# A minibinder against a Patescibacteria N-acetyltransferase domain

The binder covered a patch of β-strands and neighbouring loops on an N-acetyltransferase domain-containing protein from the Patescibacteria group. Tryptophan, valine and cysteine gave this surface a hydrophobic area, with polar and charged side chains nearby. Nothing here was measured: all structures and outcomes were computed predictions.

Target sequence: MQVIKLKSGRKIVFRQLKSVDFKKVYRWVKSIEKEDTFIMLNAAEPVSLKEEKQYFKELPKKIRQKKLVKIGVFDEEKYLGSCDIEKQGKRQGHVGLFGIVLSKECRGQGIGFKLAKETIKLAKEKMGIKQVVLNCFANNKAGINFYNKLGFKQNCRDPRSVFYRGKYIDTIWFYKDLR

Starting binder, 73 residues: MKKYRMQFSKNFSVDYRKRRRNGRLEVPAKLIDRKKNKVVREFMLYFPSDISKRRFDDWLYFMAGHKLKRYLR

This is the structural model for those sequences.
């Protein structure tokens, strides 16, 4: 558990998600769907309550089986985002799939960088992965810069793989080999 | 143009081609359900032209899995 102070003076905590966090996370998902972001969540294709309940039902098992690490960012009263790494299966069991989404108030303060490093460290320790991979919208310049600074390398481009806000957008796949 | 095949699983394979264009390796590919003899996805991938054979094989396998998961949803 790590306590971090924002520029506003607010304190946030990094901790692994638990099933009891369901209501906080669902409320947050609904708020994020209303933002203009570079993620798959949007108000036109909302996440149902049933879908989110199922995700949280499976969450403890995935963590216990060392198939998932998911570190949430919390103000004592609300959920502000998370970073997760999910271990892949079959002949890709050494690979973890990375995702990070933060509320606007946590951006631009190095919080994402700290969260990503902590999540990668925990995933390496818990899951035994040797590589982390992710995809990013090709027009998400801030995200691309963020991943470059974390030491990820671009590996392949998947043209027109996402439909977002009326347009087909390329995704760029990154990797990071772990020592 | 030479045609390649990667066995992905018992029931799925990937037929693909390689061409070097615009300073990159372009890979038009088809994900095939072998039991139904049906193309379930067509896609294009771009790689660095200097990608090693091992990294290319690993990533083609990873991307095939990614494309298959979206098909099965």
């Amino acid at each position: 558990m790590q306590v971090i102070k924002l520029k506003s003076g607010r304190k946030i905590v990094f901790r692994q998600l638990k099933s009891v966090d369901f209501k906080k996370v669902y409320r947050w998902v609904k708020s994020i769907e209303k933002e203009d972001t570079f993620i798959m969540l949007n108000a036109a294709e909302p996440v149902s309550l049933k879908e989110e309940k199922q995700y949280f039902k499976e969450l403890p098992k995935k963590i216990r089986q060392k198939k998932l690490v998911k570190i949430g960012v919390f103000d004592e009263e609300k959920y502000l985002g998370s970073c997760d790494i999910e271990k892949q299966g079959k002949r890709q069991g050494h690979v973890g799939l990375f995702g990070i989404v933060l509320s606007k108030e946590c951006r631009g303060q190095g919080i994402g960088f700290k969260l990503a490093k902590e999540t990668i460290k925990l995933a390496k320790e818990k899951m035994g992965i040797k590589q982390v991979v992710l995809n990013c919208f090709a027009n998400n310049k801030a995200g691309i810069n963020f991943y470059n600074k974390l030491g990820f390398k671009q590996n392949c481009r998947d043209p027109r793989s996402v439909f977002y806000r009326g347009k087909y957008i390329d995704t760029i796949w990154f990797y990071k080999d772990l020592r | 143009m030479k045609k390649y095949r990667m066995q992905f699983s018992k029931n799925f394979s990937v037929d693909y081609r390689k061409r070097r264009r615009n300073g990159r390796l372009e890979v038009p590919a088809k994900l095939i359900d072998r039991k139904k003899n049906k193309v379930v996805r067509e896609f294009m991938l771009y790689f660095p032209s200097d990608i090693s054979k091992r990294r290319f094989d690993d990533w083609l396998y990873f991307m095939a899995g990614h494309k298959l998961k979206r098909y099965l949803r």

The binder met the target with its fifth strand and first helix. On the strand, M44 to F47 lay along target C156 to P159. From the helix, W59, F62, M63 and H66 gathered around target W173, while R55, Y61, K67 and R70 reached the more polar surroundings. Each trial was made from the working design, the best so far, and compared with it.

Trial 1. M44→F put an aromatic ring on the binder strand, where methionine had rested against target P159. Predicted binding was reduced, and the mutation was dropped. F44 only grazed target R157, D158 and P159, suggesting that the rigid ring fitted this spot less easily than the flexible methionine.

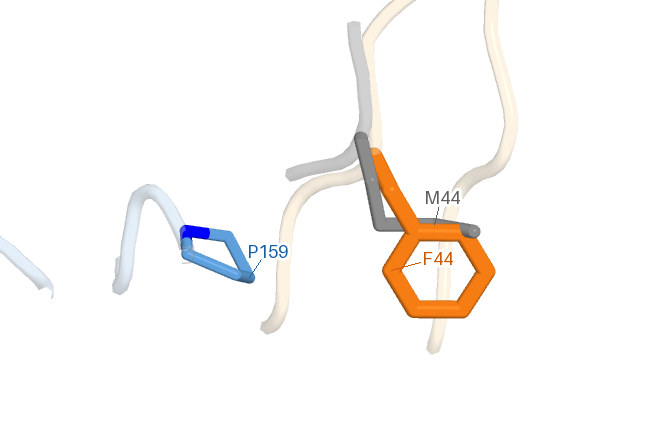
M44→F beside target P159, with the old side chain in gray, the new one in orange and the target in blue. Throughout, dashed lines are the polar contacts of just the one model drawn; the text goes by what most predictions agree on, which may be fewer bonds.

Trial 2. Y46→H and F47→Y on the strand were combined with Y61→S on the helix. Y46 had shared a backbone hydrogen bond with target R157 and lain against R157 and P159; F47 had touched target C156, and Y61 target R91 and Q92. By the model, this variant was far less likely to bind, and it was discarded. It could not be placed reliably on the target, so no contacts were available to explain the loss.

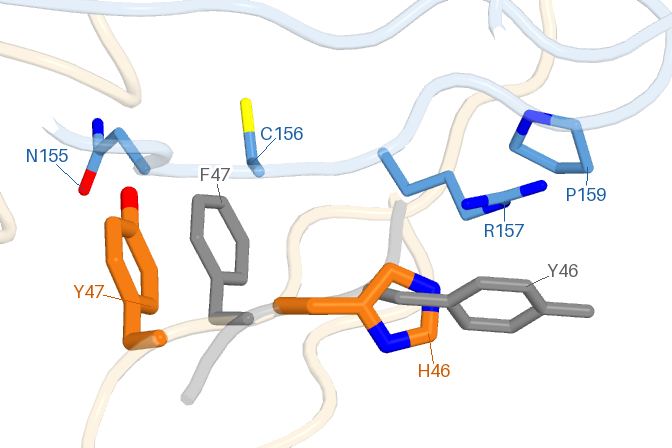
Y46→H and F47→Y with target N155, C156, R157 and P159.

Trial 3. R55→A shortened a helix residue that had leaned on target Y175 and formed a salt bridge with D177. Predicted binding was greatly reduced, so arginine stayed. A55 made no lasting contact, although binder L45 gained one with target C156. The likely cost was the loss of both reach and charge, since a methyl group can neither lie along a distant ring nor pair with a carboxylate.

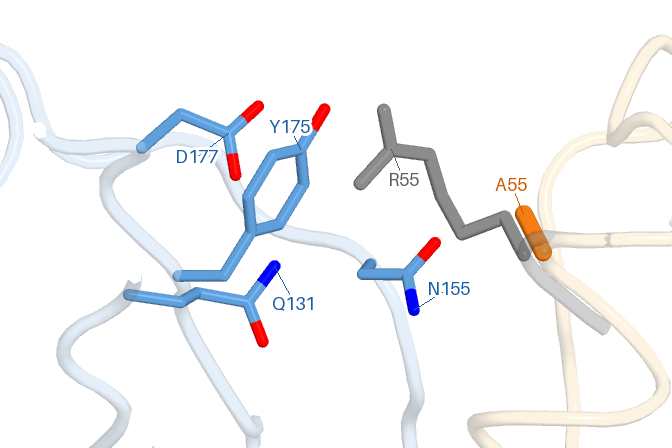
R55→A with target Q131, N155, Y175 and D177.

Trial 4. Y61→Q replaced the helix tyrosine that had lain against target loop residues R91 and Q92. The model made this design less likely to bind, and it was set aside. Q61 scarcely reached those residues, and binder R70 lost its hydrogen bond to the backbone of target S161. A broad ring probably covered the loop better than a slim polar side chain could.

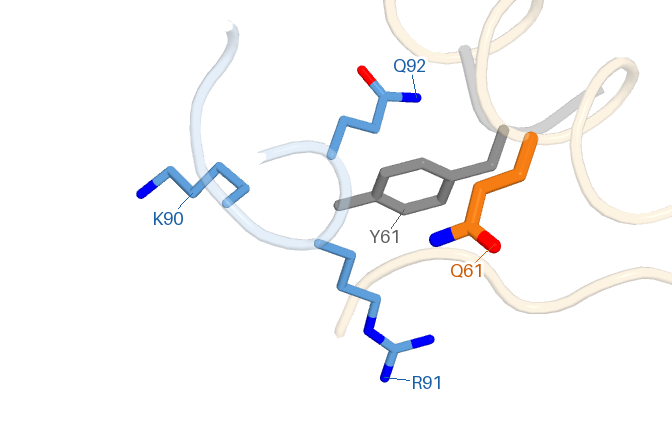
Y61→Q beside target K90, R91 and Q92.

Trial 5. P48→H changed a strand residue that had only brushed target N155. The result was reduced predicted binding, and proline was retained. H48 did form a hydrogen bond to the backbone of target Q154, so the contacts did not explain the decline. Proline restricts the backbone, and that restraint may have been worth more than the added bond.

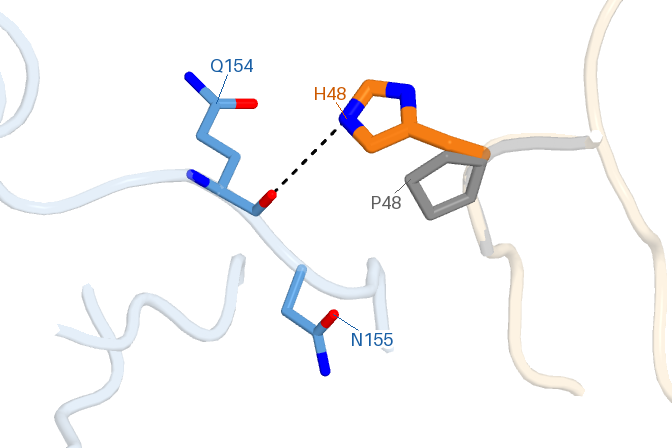
P48→H near target Q154 and N155.

Trial 6. K67→R exchanged one positive side chain for another at the helix position that formed a salt bridge with target D158. Predicted binding fell sharply, and the working design kept lysine. R67 still paired with D158, while binder R70 lost its hydrogen bond to target S161. The bulkier guanidinium group may have disturbed the local geometry, but the contacts did not account for so large an effect.

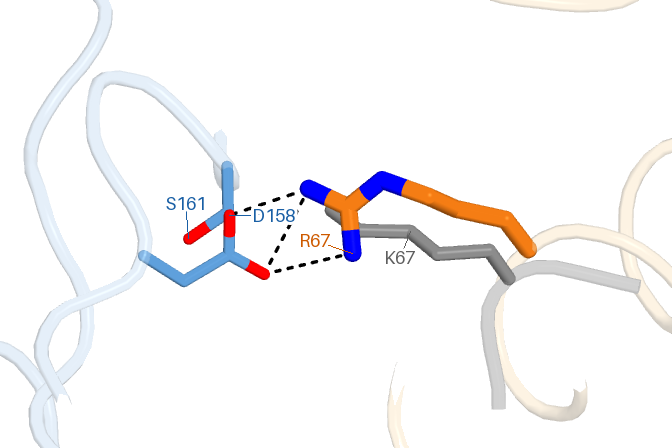
K67→R with target D158 and S161.

Trial 7. M44→G, I51→W and Y61→N altered the strand, a loop and the helix, respectively. M44 had rested on target P159, I51 had skimmed N155, and Y61 had covered R91 and Q92. The combination was much less likely to bind, by the model, and was not kept. No dependable binding arrangement emerged. A looser strand, a crowded loop or the missing tyrosine ring could each have contributed.

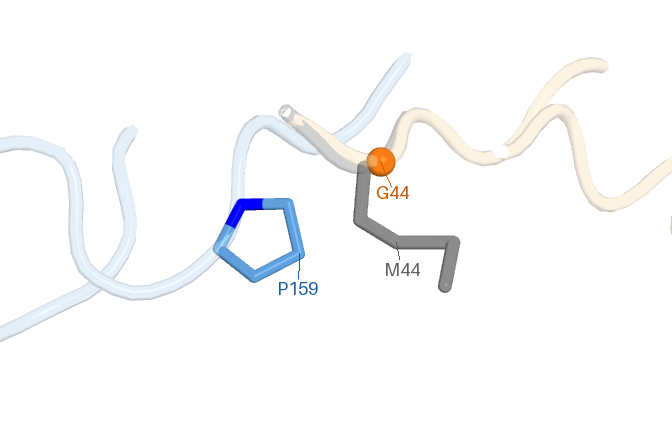
M44→G beside target P159.

Trial 8. Y46→F removed the hydroxyl from the strand residue that lay against target R157 and P159 and bonded to the R157 backbone. Predicted binding was essentially unchanged, and the working design stayed as it was. F46 preserved all these contacts. The hydroxyl therefore seemed dispensable, consistent with a hydrogen bond that ran between the two main chains.

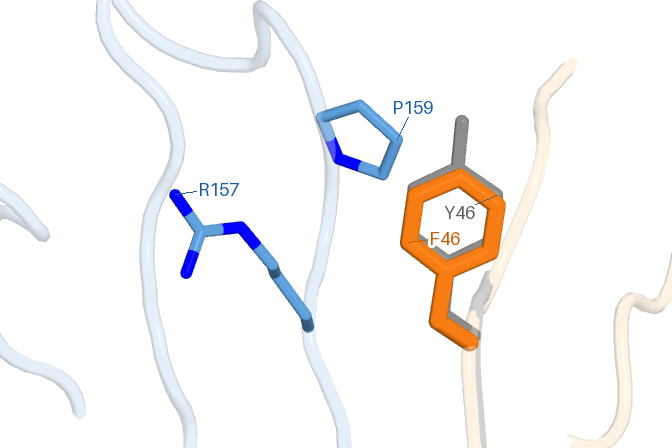
Y46→F with target R157 and P159.

Trial 9. I51→S in the loop accompanied R55→W and F62→M in the helix. I51 had lightly touched target N155, R55 had engaged Y175 and D177, and F62 had sat against Q92, V133 and W173. A large reduction in predicted binding followed, and the mutations were dropped. The model gave no trustworthy placement. Losing R55 was a plausible cause, given trial 3, but its share could not be separated from the others.

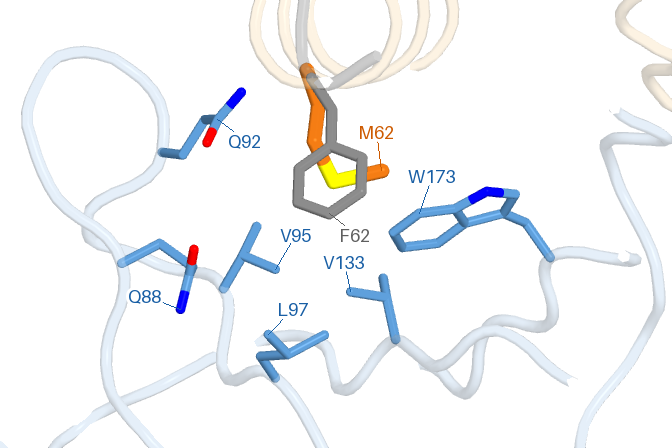
F62→M among target Q88, Q92, V95, L97, V133 and W173.

Trial 10. L45→A on the strand was made with R55→N and H66→Q on the helix. L45 had contacted target D158, R55 had met Y175 and D177, and H66 had leaned on W173. The model rated the variant far less likely to bind, leaving the starting sequence as the working design. Its position on the target was uncertain. Asparagine could not have supplied arginine's salt bridge, though the other mutations may also have cost packing.

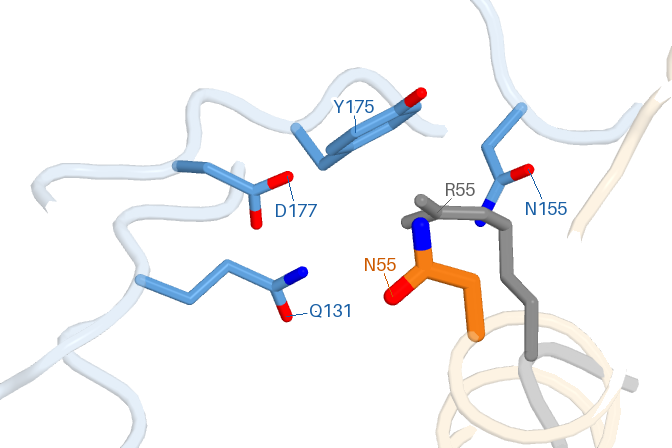
R55→N with target Q131, N155, Y175 and D177.

Trial 11. W59→F placed a smaller aromatic ring at the helix position that had touched target V133, N155, C156 and W173. Predicted binding improved, and F59 entered the working design. It kept N155, C156 and W173 but no longer reached V133. Binder M63 also lost contact with target C156 and D158, and R70 lost its bond to target S161. These losses did not explain the gain; perhaps the smaller ring settled against the strands with less strain.

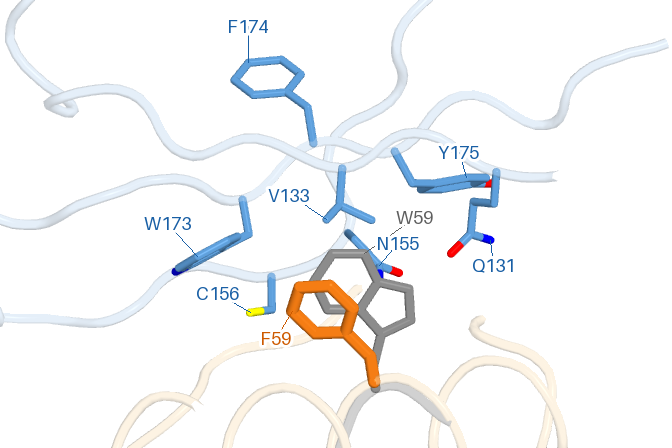
W59→F among target Q131, V133, N155, C156, W173, F174 and Y175.

Trial 12. P48→Y on the strand was combined with F59→L and F62→M on the helix. P48 had grazed target Q154 and N155; F59 had met N155, C156 and W173; and F62 had contacted Q88, Q92, V133 and W173. Predicted binding was much reduced, and none of these mutations was carried forward. The complex could not be modelled with confidence. Flexible aliphatic chains may have been poor substitutes for flat rings beside W173, although replacing P48 had also been unfavorable in trial 5.

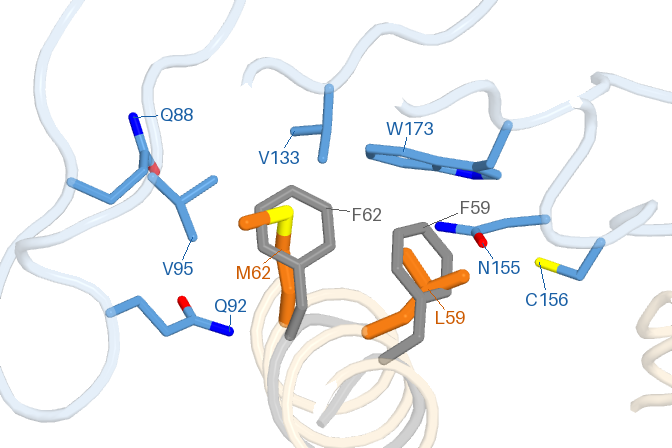
F62→M and F59→L with target Q88, Q92, V95, V133, N155, C156 and W173.

Trial 13. H66→I put a branched hydrophobic residue on the helix where histidine had rested against target W173. By the model, the design was about as likely to bind as before, so H66 remained. I66 also touched W173, and binder M63 regained contact with target C156. Packing at this position apparently did not depend on histidine's ring or its polar atoms.

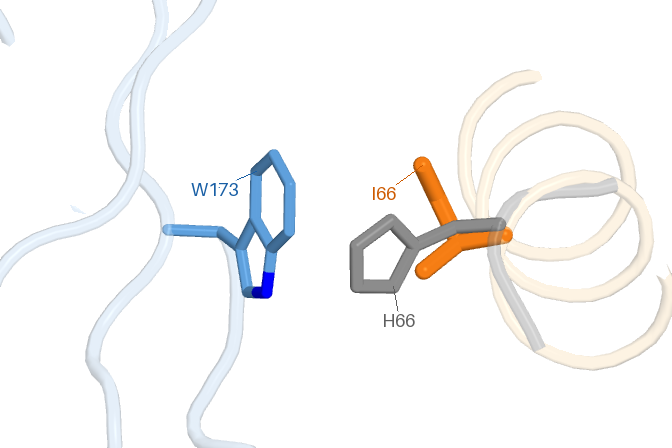
H66→I beside target W173.

Trial 14. L45→M swapped the strand leucine that lay against target D158 for a longer, unbranched side chain. This reduced predicted binding, and leucine was kept. M45 rested on target C156 instead of D158. The new contact was possibly a poorer fit, and methionine generally gives up more freedom than leucine when held in place.

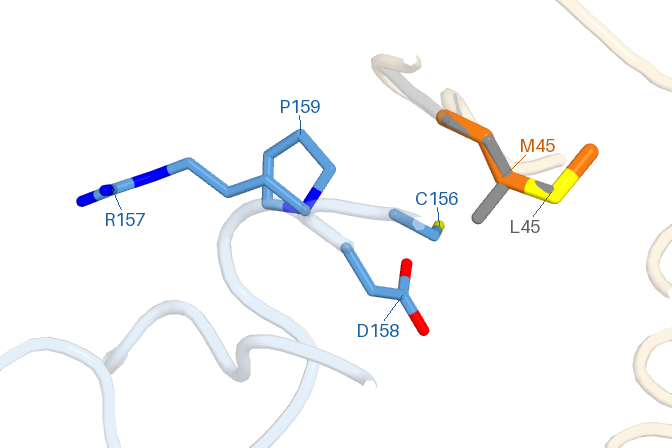
L45→M along target C156, R157, D158 and P159.

Trial 15. M44→S and Y46→I on the strand came with H66→Y on the helix. M44 had touched target P159, Y46 had lain against R157 and P159 while bonding to the R157 backbone, and H66 had met W173. The model found this design more likely to bind, and all three mutations joined the working design. S44 only skimmed target R157 to P159. I46 kept the backbone bond and the P159 contact but no longer packed against R157, and Y66 rested on W173. Isoleucine's preference for strands or tyrosine's larger ring might have helped, but no mutation could be credited individually.

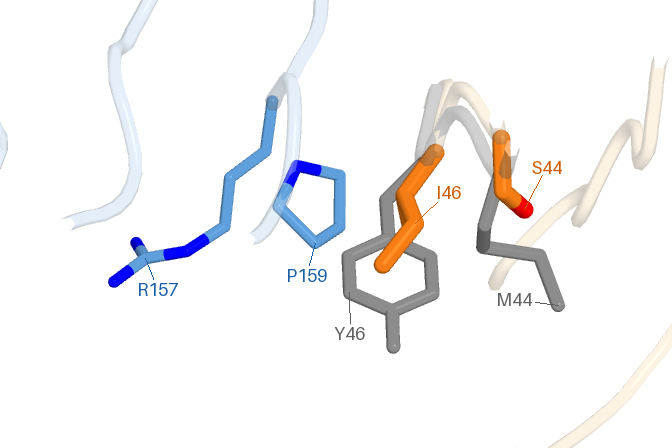
Y46→I and M44→S with target R157 and P159.

Trial 16. G65→V added a side chain at a helix position that had made no persistent contact with the target. Predicted binding was improved, and the mutation was kept. V65 had no regular target partner either, so direct contacts did not explain the gain. Glycine tends to destabilize helices, and valine may have steadied this one or improved packing within the binder.

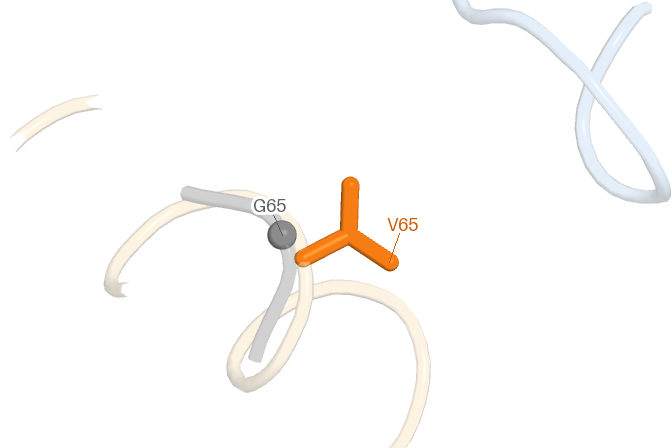
G65→V on the binder, with no target residue close enough to be drawn.

The best design overall carried M44→S, Y46→I, W59→F, G65→V and H66→Y. By the model, it was far more likely to bind than the starting design, and its interface was predicted with confidence.

Final binder: MKKYRMQFSKNFSVDYRKRRRNGRLEVPAKLIDRKKNKVVREFSLIFPSDISKRRFDDFLYFMAVYKLKRYLR

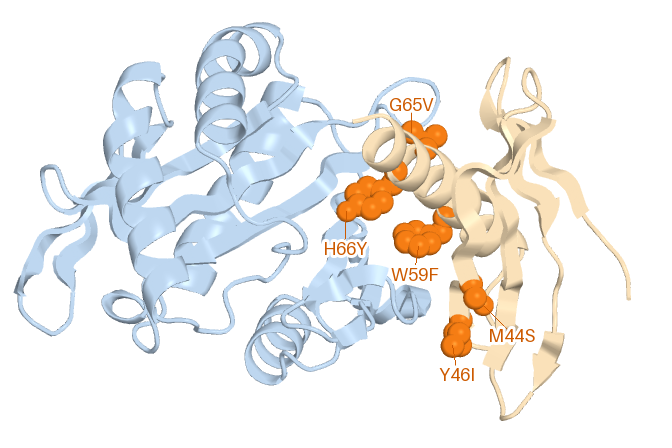
The whole final complex, with the target in pale blue, the binder in pale orange and the side chains that differ from the start as orange spheres.

For this target, the predictions favored a helix presenting a largely aromatic face to target W173, built from binder F59, F62, M63 and Y66. Phenylalanine was preferred to tryptophan at position 59, whereas position 66 accommodated histidine, isoleucine or tyrosine. Valine was preferred to glycine at 65, and tyrosine to glutamine at 61, against target R91 and Q92.

Alongside the helix, the favored binder had a strand hydrogen-bonded to the backbone of target R157 through position 46, where tyrosine, phenylalanine and isoleucine all preserved the bond. Binder L45 and F47 flanked it, against target D158 and C156. Positive side chains completed the interface: K67 paired with target D158, and R70 and R73 with target E45. R55 lay against target Y175, although its initial salt bridge to D177 was absent from the final model.

The predictions argued most strongly against alanine at binder position 55 and arginine at 67, and also against phenylalanine at 44, methionine at 45 and histidine at 48. Replacing the rings at 59 and 62 with aliphatic chains looked risky too, though that evidence came only from combined mutations.